# Antibody replacements against a Rotaria SH3 domain-containing protein

The target is an SH3 domain-containing protein from Rotaria.

Target sequence: MYSFIVQSLILLLTISATFQADNTVLCFQAAAILKCPSKSCSAIGYVRNEVSYPSDCFVIGKDPGFNSKYYRINLLDGGYGYVNSNYCSGNSYFC

Starting antibody Fv, numbered sequentially along each chain: VH: QVQLQQSGPRLVRPSQTLSLTCAISGDSSTSRVAMYSWIRQSPSRGLEWLGRTFIKVNLENEYAVSVKSRITVNPDTSRNQFTLQLNSVTPEDTALYYCARIRLVDDSNYFDYWGQGTLVTVSS VL: QSALTQPASVSGSPGQSITISCTGTSSNIGDNDNVTWYQQHPDKAPKVLLYYVNKRLSGVSSRFSGSKSGNTASLTISGLQAEDQADYHCSSRGSENRWVFGGGTKLTVL

Here is the predicted structure of the unmutated complex.
């Protein structure tokens, strides 16, 4: 039991230290979660520094001449919000 | 208190790889998501951001478009350091190279601690 | 080749005010408040004066002020002093965690 628990913790720590898990983004700055992928969209929530959030994919936003990549955040109600890639990062695919 | 100590060769031949190391000390309270960059300075181009990395988390690096095809930045978590590798250098890569920490607290968004600088000359 | 355009040089006499411009695009200046000004004395690394367009770091003289209008950010130095003679760089945090710098401005104090 002790050996299995230690091996499981080492595996979990190794996965966390080596790879950002798919279906999440890690935020390295506090930022708004937007209703749509544009800086002009209303904030519907906020991400916190050093916190991971569920995200399956990213989209290219609609702001000409601005940072175009937004991570799509999975909301608890089954809907989506959007956070600019200036504030979070992860290994996700184009939606 | 935070110190960034640079090391690496100061003379590199054309077509070879420029390689520098930046070791970080005095910052044991640094966030898991602390970000670090390589920046170079030349008379003709001024300051030029090259790329950024995280040391304590495995997130994708971002690189300047101008060097993206030739640059690699490698974090080393266990030694609390990161390296710059710039492939296929030409004399236009001659510059003063800095490593720097990025401060991202509240509204701050700037390079607050810099290494001592390493003048790298690319010539035959 | 710099993403942000600064004048190559500016000069002024002690006690005067001068302004250094930093012009970019809507994405890196106009609609972007992550604009930073660095001062660099000879043989030294740059150090931050202002961030977020106009916020001074603790210990930076109130003679240094910043503003932005359209796609141009400005650093104003009032009451010029000899120690203000240095290079000045503007910077912006661009898209996808990329930073850009201006070409730098050499300030000479007569």
């Amino acid at each position: 039991m002790y050996s299995f628990i230690v091996q499981s913790l080492i595996l979990l720590l190794t996965i966390s230290a080596t790879f950002q898990a798919d279906n999440t983004v890690l935020c390295f700055q506090a930022a708004a979660i937007l209703k749509c992928p544009s800086k002009s969209c209303s904030a519907i929530g906020y991400v916190r520094n050093e916190v991971s959030y569920p995200s399956d994919c990213f989209v290219i936003g609609k702001d000409p001449g601005f940072n175009s990549k937004y991570y799509r955040i999975n909301l608890l109600d089954g809907g989506y919000g959007y956070v600019n890639s200036n504030y979070c990062s992860g290994n996700s695919y184009f939606c | 208190q935070v110190q960034l100590q640079q090391s690496g060769p100061r003379l590199v031949r054309p077509s070879q790889t420029l390689s520098l190391t930046c070791a970080i000390s005095g910052d044991s309270s640094t966030s898991r998501v602390a970000m670090y960059s390589w920046i170079r300075q030349s008379p003709s181009r001024g300051l030029e951001w090259l790329g950024r990395t995280f040391i304590k988390v495995n997130l994708e690096n971002e690189y300047a478009v101008s060097v993206k095809s030739r640059i690699t930045v490698n974090p080393d978590t266990s030694r609390n350091q990161f390296t710059l590798q710039l492939n296929s250098v030409t004399p236009e890569d001659t510059a003063l190279y800095y490593c720097a920490r990025i401060r991202l607290v509240d509204d701050s968004n700037y390079f607050d601690y810099w290494g001592q600088g390493t003048l790298v000359t690319v010539s035959s | 080749q710099s993403a942000l355009t600064q004048p190559a040089s500016v000069s002024g006499s002690p006690g005067q005010s001068i302004t250094i411009s930093c012009t970019g695009t809507s994405s890196n200046i106009g609609d972007n408040d992550n604009v930073t000004w660095y001062q660099q004395h000879p043989d030294k690394a740059p150090k931050v004066l202002l961030y977020y367009v106009n916020k001074r770091l603790s210990g930076v003289s109130s003679r240094f002020s910043g503003s932005k209008s359209g796609n141009t950010a400005s650093l104003t130095i009032s009451g010029l002093q000899a120690e203000d003679q240095a290079d000045y760089h503007c910077s912006s945090r661009g898209s996808e965690n990329r930073w850009v710098f201006g070409g730098g401005t050499k300030l000479t104090v007569l």

All structures and binding effects here are computed, and experiments might show something different.

## Heavy CDR3 and light CDR1

Mutant 1. The binder bearing heavy asparagine 109 to glutamine is predicted to underperform the starting sequence, which remains the working design. Heavy Asn109 has no stable contact with the target, and the longer amide cannot be placed reliably, so contacts do not explain the loss.

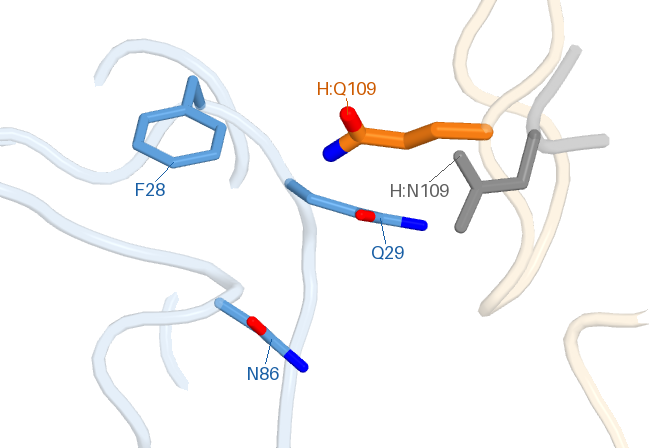
Heavy asparagine 109 to glutamine, overlaid on the earlier pose, with the old side chain gray, the new one orange and target Phe28, Gln29 and Asn86 blue. Throughout, dashed lines are the polar contacts of just the one model drawn; a bond that most other predictions lack is treated as absent in the text.

Mutant 2. I expect light serine 27 to arginine to leave binding about unchanged. Serine only grazes target Phe66, whereas arginine lies against target Gly65 and Phe66. The salt bridge from light Asp31 to target Lys39 disappears, perhaps cancelling the added packing. Serine stays.

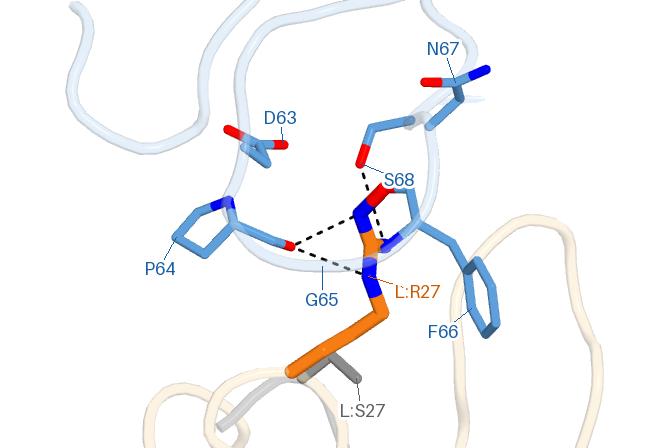
Light serine 27 to arginine, near target Gly65 and Phe66.

## Light CDR3 and the heavy loops around target Phe28

Mutant 3. Light arginine 93 to lysine with light glutamate 96 to aspartate is modelled as an affinity-reducing change. Light Arg93 hydrogen-bonds to target Gln29 and the backbone of target Asn86, and rests against Asn86. Light Glu96 bonds to that asparagine through its own backbone. Preserving both charges is apparently not enough, though the mutant's pose is too uncertain to show why.

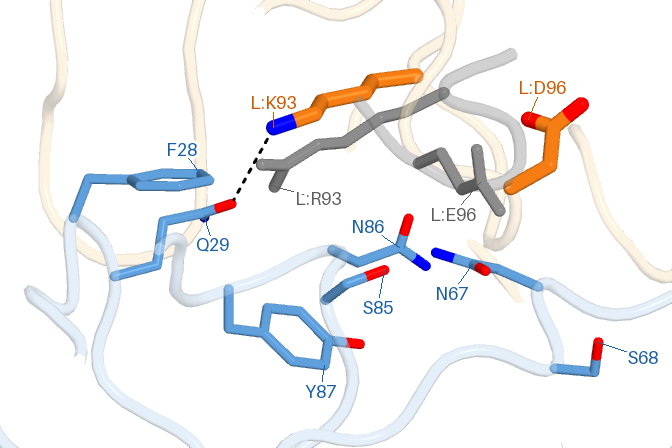
Light arginine 93 to lysine and glutamate 96 to aspartate, near target Gln29 and Asn86.

Mutant 4. The binder bearing heavy phenylalanine 54 to tyrosine and light asparagine 97 to isoleucine is predicted to fall far below the working design. Both original residues touch target Phe28, and light Asn97 also hydrogen-bonds to target Ser85 and Asn86. No dependable pose emerges. Isoleucine cannot make side-chain hydrogen bonds, and tyrosine brings a hydroxyl to a nonpolar contact, so either could be responsible.

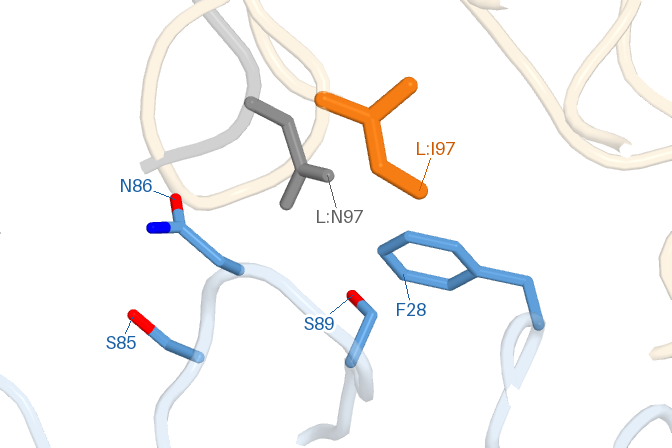
Light asparagine 97 to isoleucine, near target Phe28, Ser85 and Asn86.

Mutant 5. I expect heavy arginine 32 to lysine with light arginine 93 to leucine to weaken binding. Heavy Arg32 only brushes target Glu50. Leucine cannot reproduce the hydrogen bonds from light Arg93 to target Gln29 and Asn86, but with an unresolved pose and paired replacements, the cause stays open.

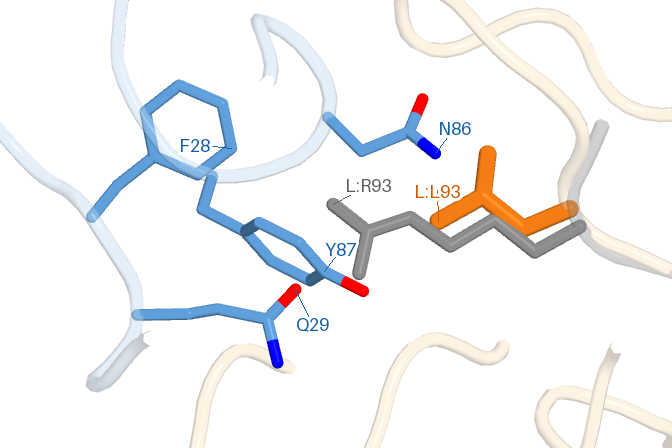
Light arginine 93 to leucine, near target Gln29 and Asn86.

Mutant 6. Heavy phenylalanine 54 to valine with light arginine 93 to threonine is computed to be strongly affinity-reducing. Both side chains become shorter and branch near the backbone, which may leave target Phe28 and Asn86 less covered. This is inferred from the old contacts, since the new arrangement is uncertain.

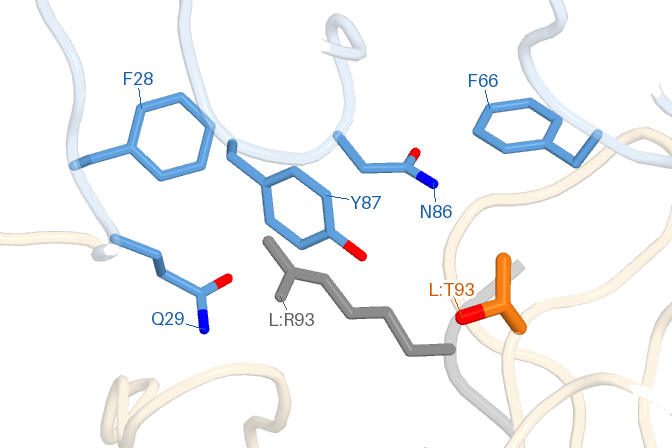
Light arginine 93 to threonine, near target Phe28, Gln29 and Asn86.

Mutant 7. The binder bearing heavy arginine 32 to threonine and light arginine 93 to leucine is predicted to underperform the working design. Positive charge is removed beside target Glu50, along with the side chain that bonds to target Gln29. There is no trustworthy pose, and neither replacement is isolated.

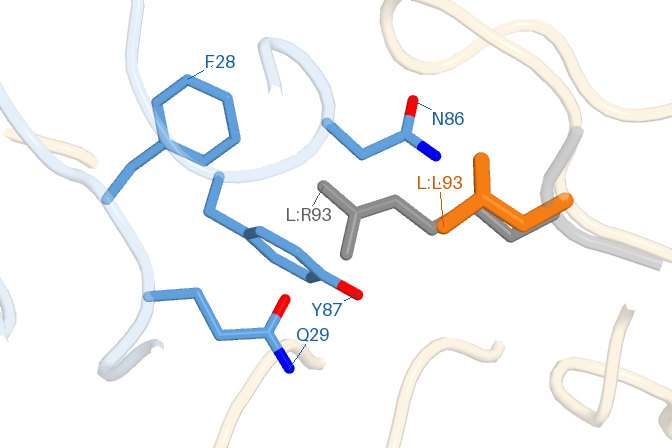
Light arginine 93 to leucine, with target Phe28, Gln29, Asn86 and Tyr87.

Mutant 8. I expect light arginine 93 to leucine with light glutamate 96 to aspartate to weaken binding greatly. Both original residues contact target Asn86, and their replacements cannot be located with confidence. Light Asp96 also appears in mutant 3 and may suit this loop poorly, but it has a partner both times. The starting sequence is still the working design.

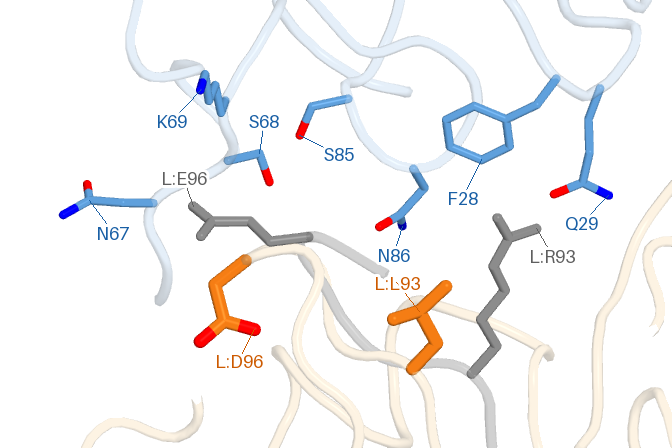
Light glutamate 96 to aspartate and arginine 93 to leucine, near target Gln29, Ser68 and Asn86.

Mutant 9. Light serine 95 to tyrosine with light glutamate 96 to asparagine is modelled as affinity-enhancing. Where serine just reaches target Asn86, tyrosine lies against target Lys39 and Phe66. Light Asn96 gives up the backbone bond to target Asn86 and makes only glancing contacts.

Nearby, light Ser27 settles against target Phe66, light Asp31 trades its salt bridge with target Lys39 for a backbone hydrogen bond, and light Asn97 leaves target Phe28. An aromatic ring suits both a phenyl group and lysine's hydrocarbon stem, which may explain the gain, but the credit belongs to the pair. Both enter the working design.

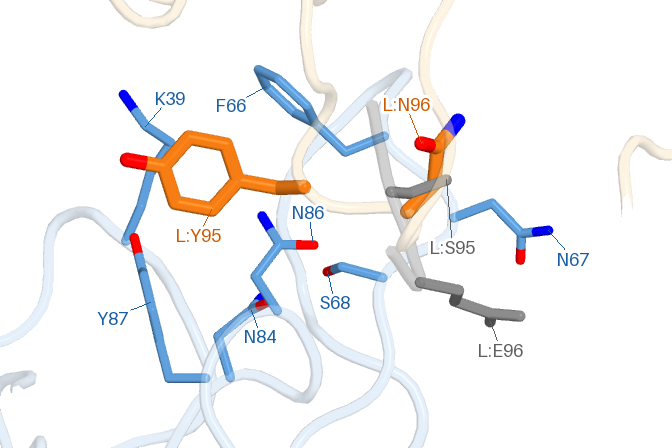
Light serine 95 to tyrosine and glutamate 96 to asparagine, near target Lys39, Phe66 and Asn86.

## Both CDR3 loops around target Gln29

Mutant 10. The binder bearing heavy asparagine 109 to glutamine is predicted to underperform the updated working design. Asparagine skims target Gln29, while glutamine packs against it and hydrogen-bonds to both it and the target Asn86 backbone. Heavy Glu60 gains a salt bridge to target Lys69, but light Arg93 loses its bond to target Gln29. The longer amide may compete with that arginine, and extra contacts evidently need not mean a better design. Asparagine stays.

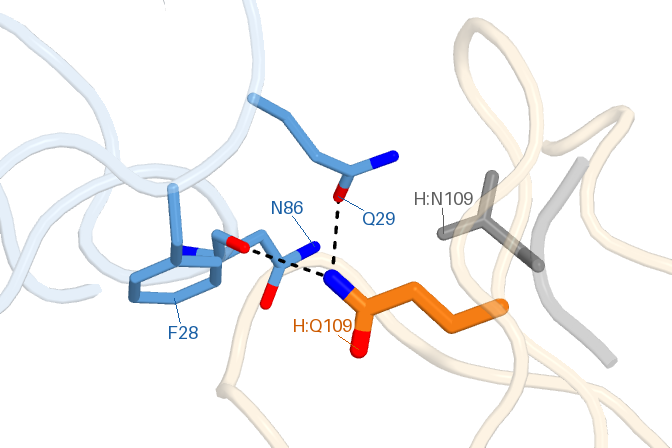
Heavy asparagine 109 to glutamine, near target Phe28, Gln29 and Asn86.

Mutant 11. I expect heavy leucine 104 to phenylalanine with light tyrosine 95 to serine to weaken binding. Phenylalanine touches target Phe28 and Gln29, as leucine does. Serine hydrogen-bonds to target Ser68 but abandons the packing against target Lys39 and Phe66, while heavy Glu60 gains a backbone bond to target Asn91. Losing the tyrosine ring is a plausible cause, though not isolated. Neither replacement is kept.

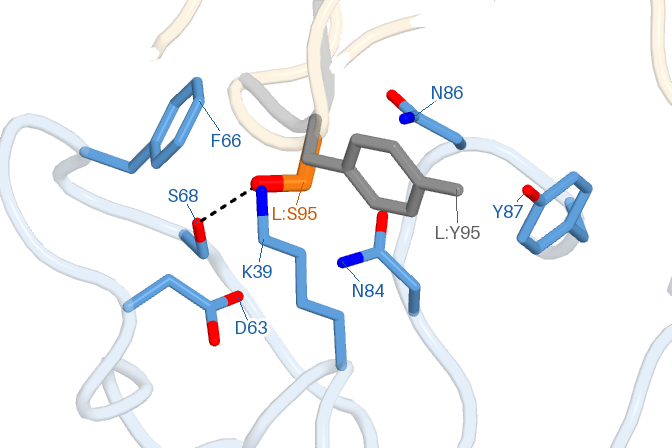
Light tyrosine 95 to serine, near target Lys39, Phe66 and Ser68.

Mutant 12. Light arginine 93 to leucine, alone, is computed to be strongly affinity-enhancing. Leucine keeps the packing against target Asn86 and drops arginine's hydrogen bonds. Elsewhere, heavy Phe54 meets target Ser89, heavy Glu62 forms a salt bridge with target Lys69, and light Asp31 meets target Phe66.

A compact, neutral side chain may avoid the cost of burying a charge and let both chains seat better. The same leucine appears in mutants 5, 7 and 8, so their losses probably reflect its partners or the absence of light Tyr95 and Asn96. Light Leu93 joins the working design.

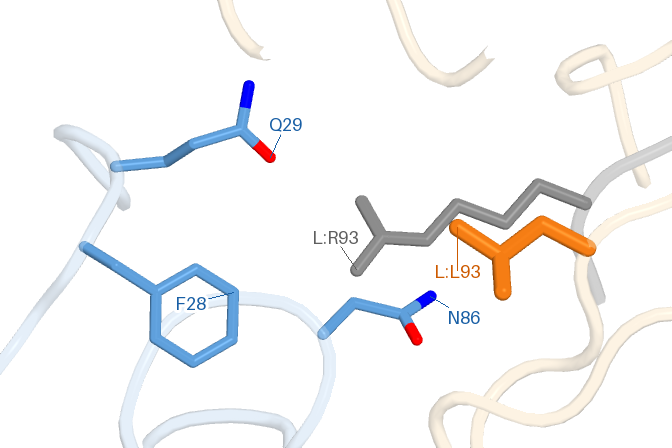
Light arginine 93 to leucine, beside target Phe28, Gln29 and Asn86.

Mutant 13. The binder bearing heavy valine 105 to proline and heavy aspartate 107 to lysine is predicted to outperform the working design. Proline loses valine's faint contact with target Gln29, and lysine picks up one that aspartate lacks. Heavy Asn109 now hydrogen-bonds to that glutamine. The benefit may be indirect, through a stiffer loop or its altered charge. Both replacements are carried forward.

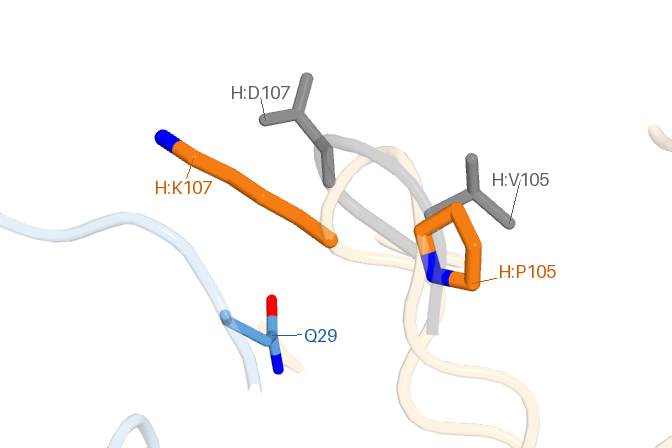
Heavy aspartate 107 to lysine and valine 105 to proline, near target Gln29.

## The patches at target Phe66 and Leu26

Mutant 14. I expect light serine 27 to phenylalanine with light tyrosine 95 to glutamine to weaken binding sharply. Either residue at light 27 touches target Phe66. By now, light Tyr95 nestles among target Lys39, Phe66, Ser68 and Asn84, with backbone bonds to target Lys69 and Asn84. Glutamine offers only packing against target Phe66 and a bond to target Ser68.

Light Asn96 gains hydrogen bonds, but heavy Phe54, Asn58 and Glu60 lose contacts with target Ser89, Asn91 and Lys69, respectively. The ring may help position the whole interface, although light Phe27 could share the blame. Neither replacement is kept.

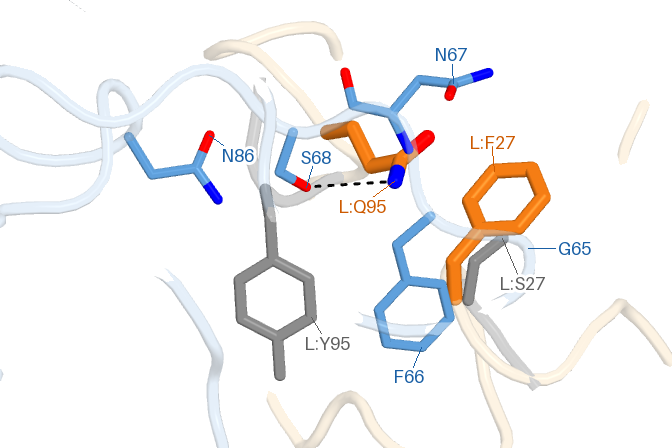
Light tyrosine 95 to glutamine and serine 27 to phenylalanine, with the old binder overlaid on the new pose, near target Phe66 and Ser68.

Mutant 15. Heavy valine 33 to phenylalanine with light serine 27 to methionine is modelled as strongly affinity-reducing. Methionine touches target Phe66, as serine does. Valine rests on target Leu26, and phenylalanine extends to target Phe28 and Glu50 too. However, heavy Ser31 and Arg32 lose their hydrogen bonds to target Glu50, and that arginine leaves target Leu26, suggesting that the bulk displaces its neighbours. The working design stands.

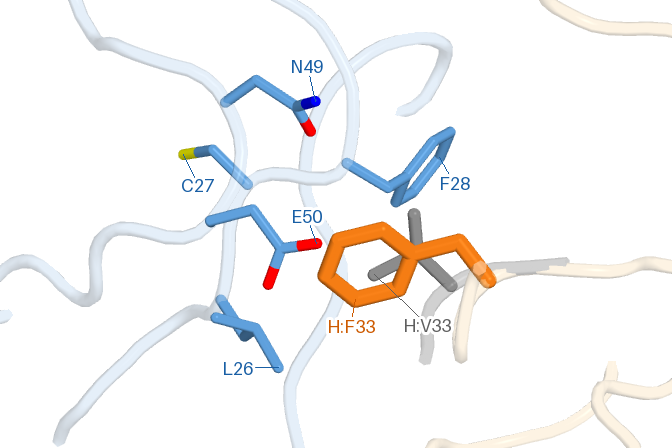
Heavy valine 33 to phenylalanine, near target Leu26, Phe28 and Glu50.

Mutant 16. The binder bearing heavy valine 33 to methionine and heavy leucine 104 to histidine is predicted to fall far short of the working design. Methionine also spreads from target Leu26 to Phe28 and Glu50, while histidine keeps leucine's contact with target Phe28 but is more polar. Hydrogen bonds vanish between heavy Ser31 and target Glu50, and between heavy Asn109 and target Gln29. Crowding at heavy 33 would fit both this mutant and the previous one, though histidine may contribute. Neither replacement is kept.

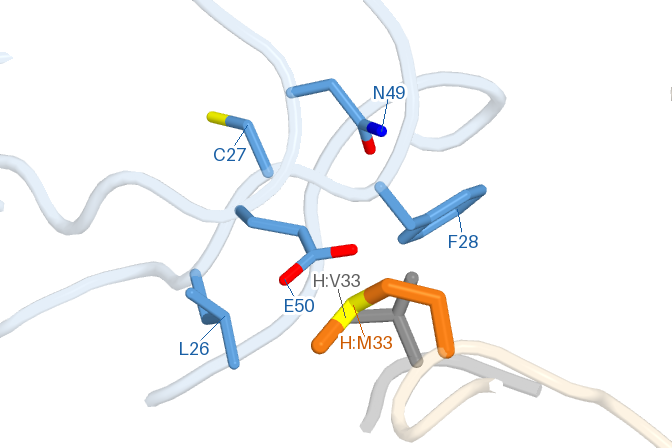
Heavy valine 33 to methionine, near target Leu26, Phe28 and Glu50.

## The whole interface

The best design is mutant 13, carrying light Leu93, Tyr95 and Asn96 with heavy Pro105 and Lys107. It is predicted to bind far better than the start, and its interface is modelled with confidence.

Final sequence: VH: QVQLQQSGPRLVRPSQTLSLTCAISGDSSTSRVAMYSWIRQSPSRGLEWLGRTFIKVNLENEYAVSVKSRITVNPDTSRNQFTLQLNSVTPEDTALYYCARIRLPDKSNYFDYWGQGTLVTVSS VL: QSALTQPASVSGSPGQSITISCTGTSSNIGDNDNVTWYQQHPDKAPKVLLYYVNKRLSGVSSRFSGSKSGNTASLTISGLQAEDQADYHCSSLGYNNRWVFGGGTKLTVL

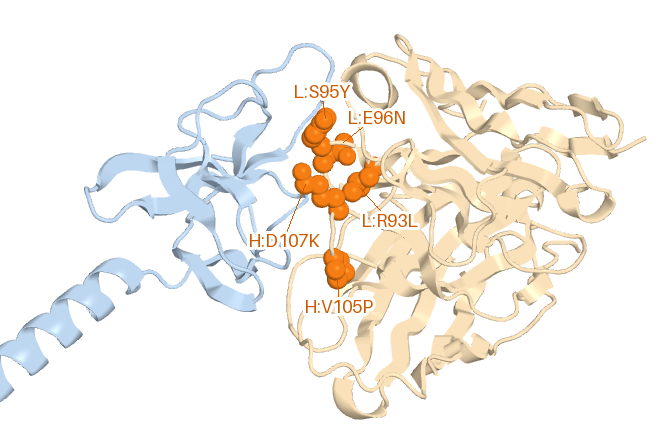
The final complex, with the target pale blue, the binder pale orange and side chains that differ from the start as orange spheres.

On the light chain, the predictions favor tyrosine at 95 against target Lys39 and Phe66 and, alongside light Tyr95 and Asn96, leucine at 93 against target Asn86. The light Gly94 backbone and light Asn97 supply hydrogen bonds to that same target residue.

On the heavy chain, they favor nonpolar cover for target Leu26 and Phe28, provided by heavy Val33, Met35, Phe54, Val57, Leu59 and Leu104. Polar contacts border this patch: heavy Ser31 and Arg32 with target Glu50, heavy Asn109 with target Gln29, and the acidic heavy Glu60 and Glu62 with target Lys69. Heavy Pro105 and Lys107 help as a pair despite little direct contact.

The predictions argue against lengthening heavy Asn109 to glutamine. From paired replacements only, they also discourage enlarging heavy Val33, removing the light Tyr95 ring, placing aspartate at light 96, or disturbing heavy Phe54, heavy Leu104 or light Asn97. A replacement that fares poorly in a pair can still be favored alone once its loop has changed.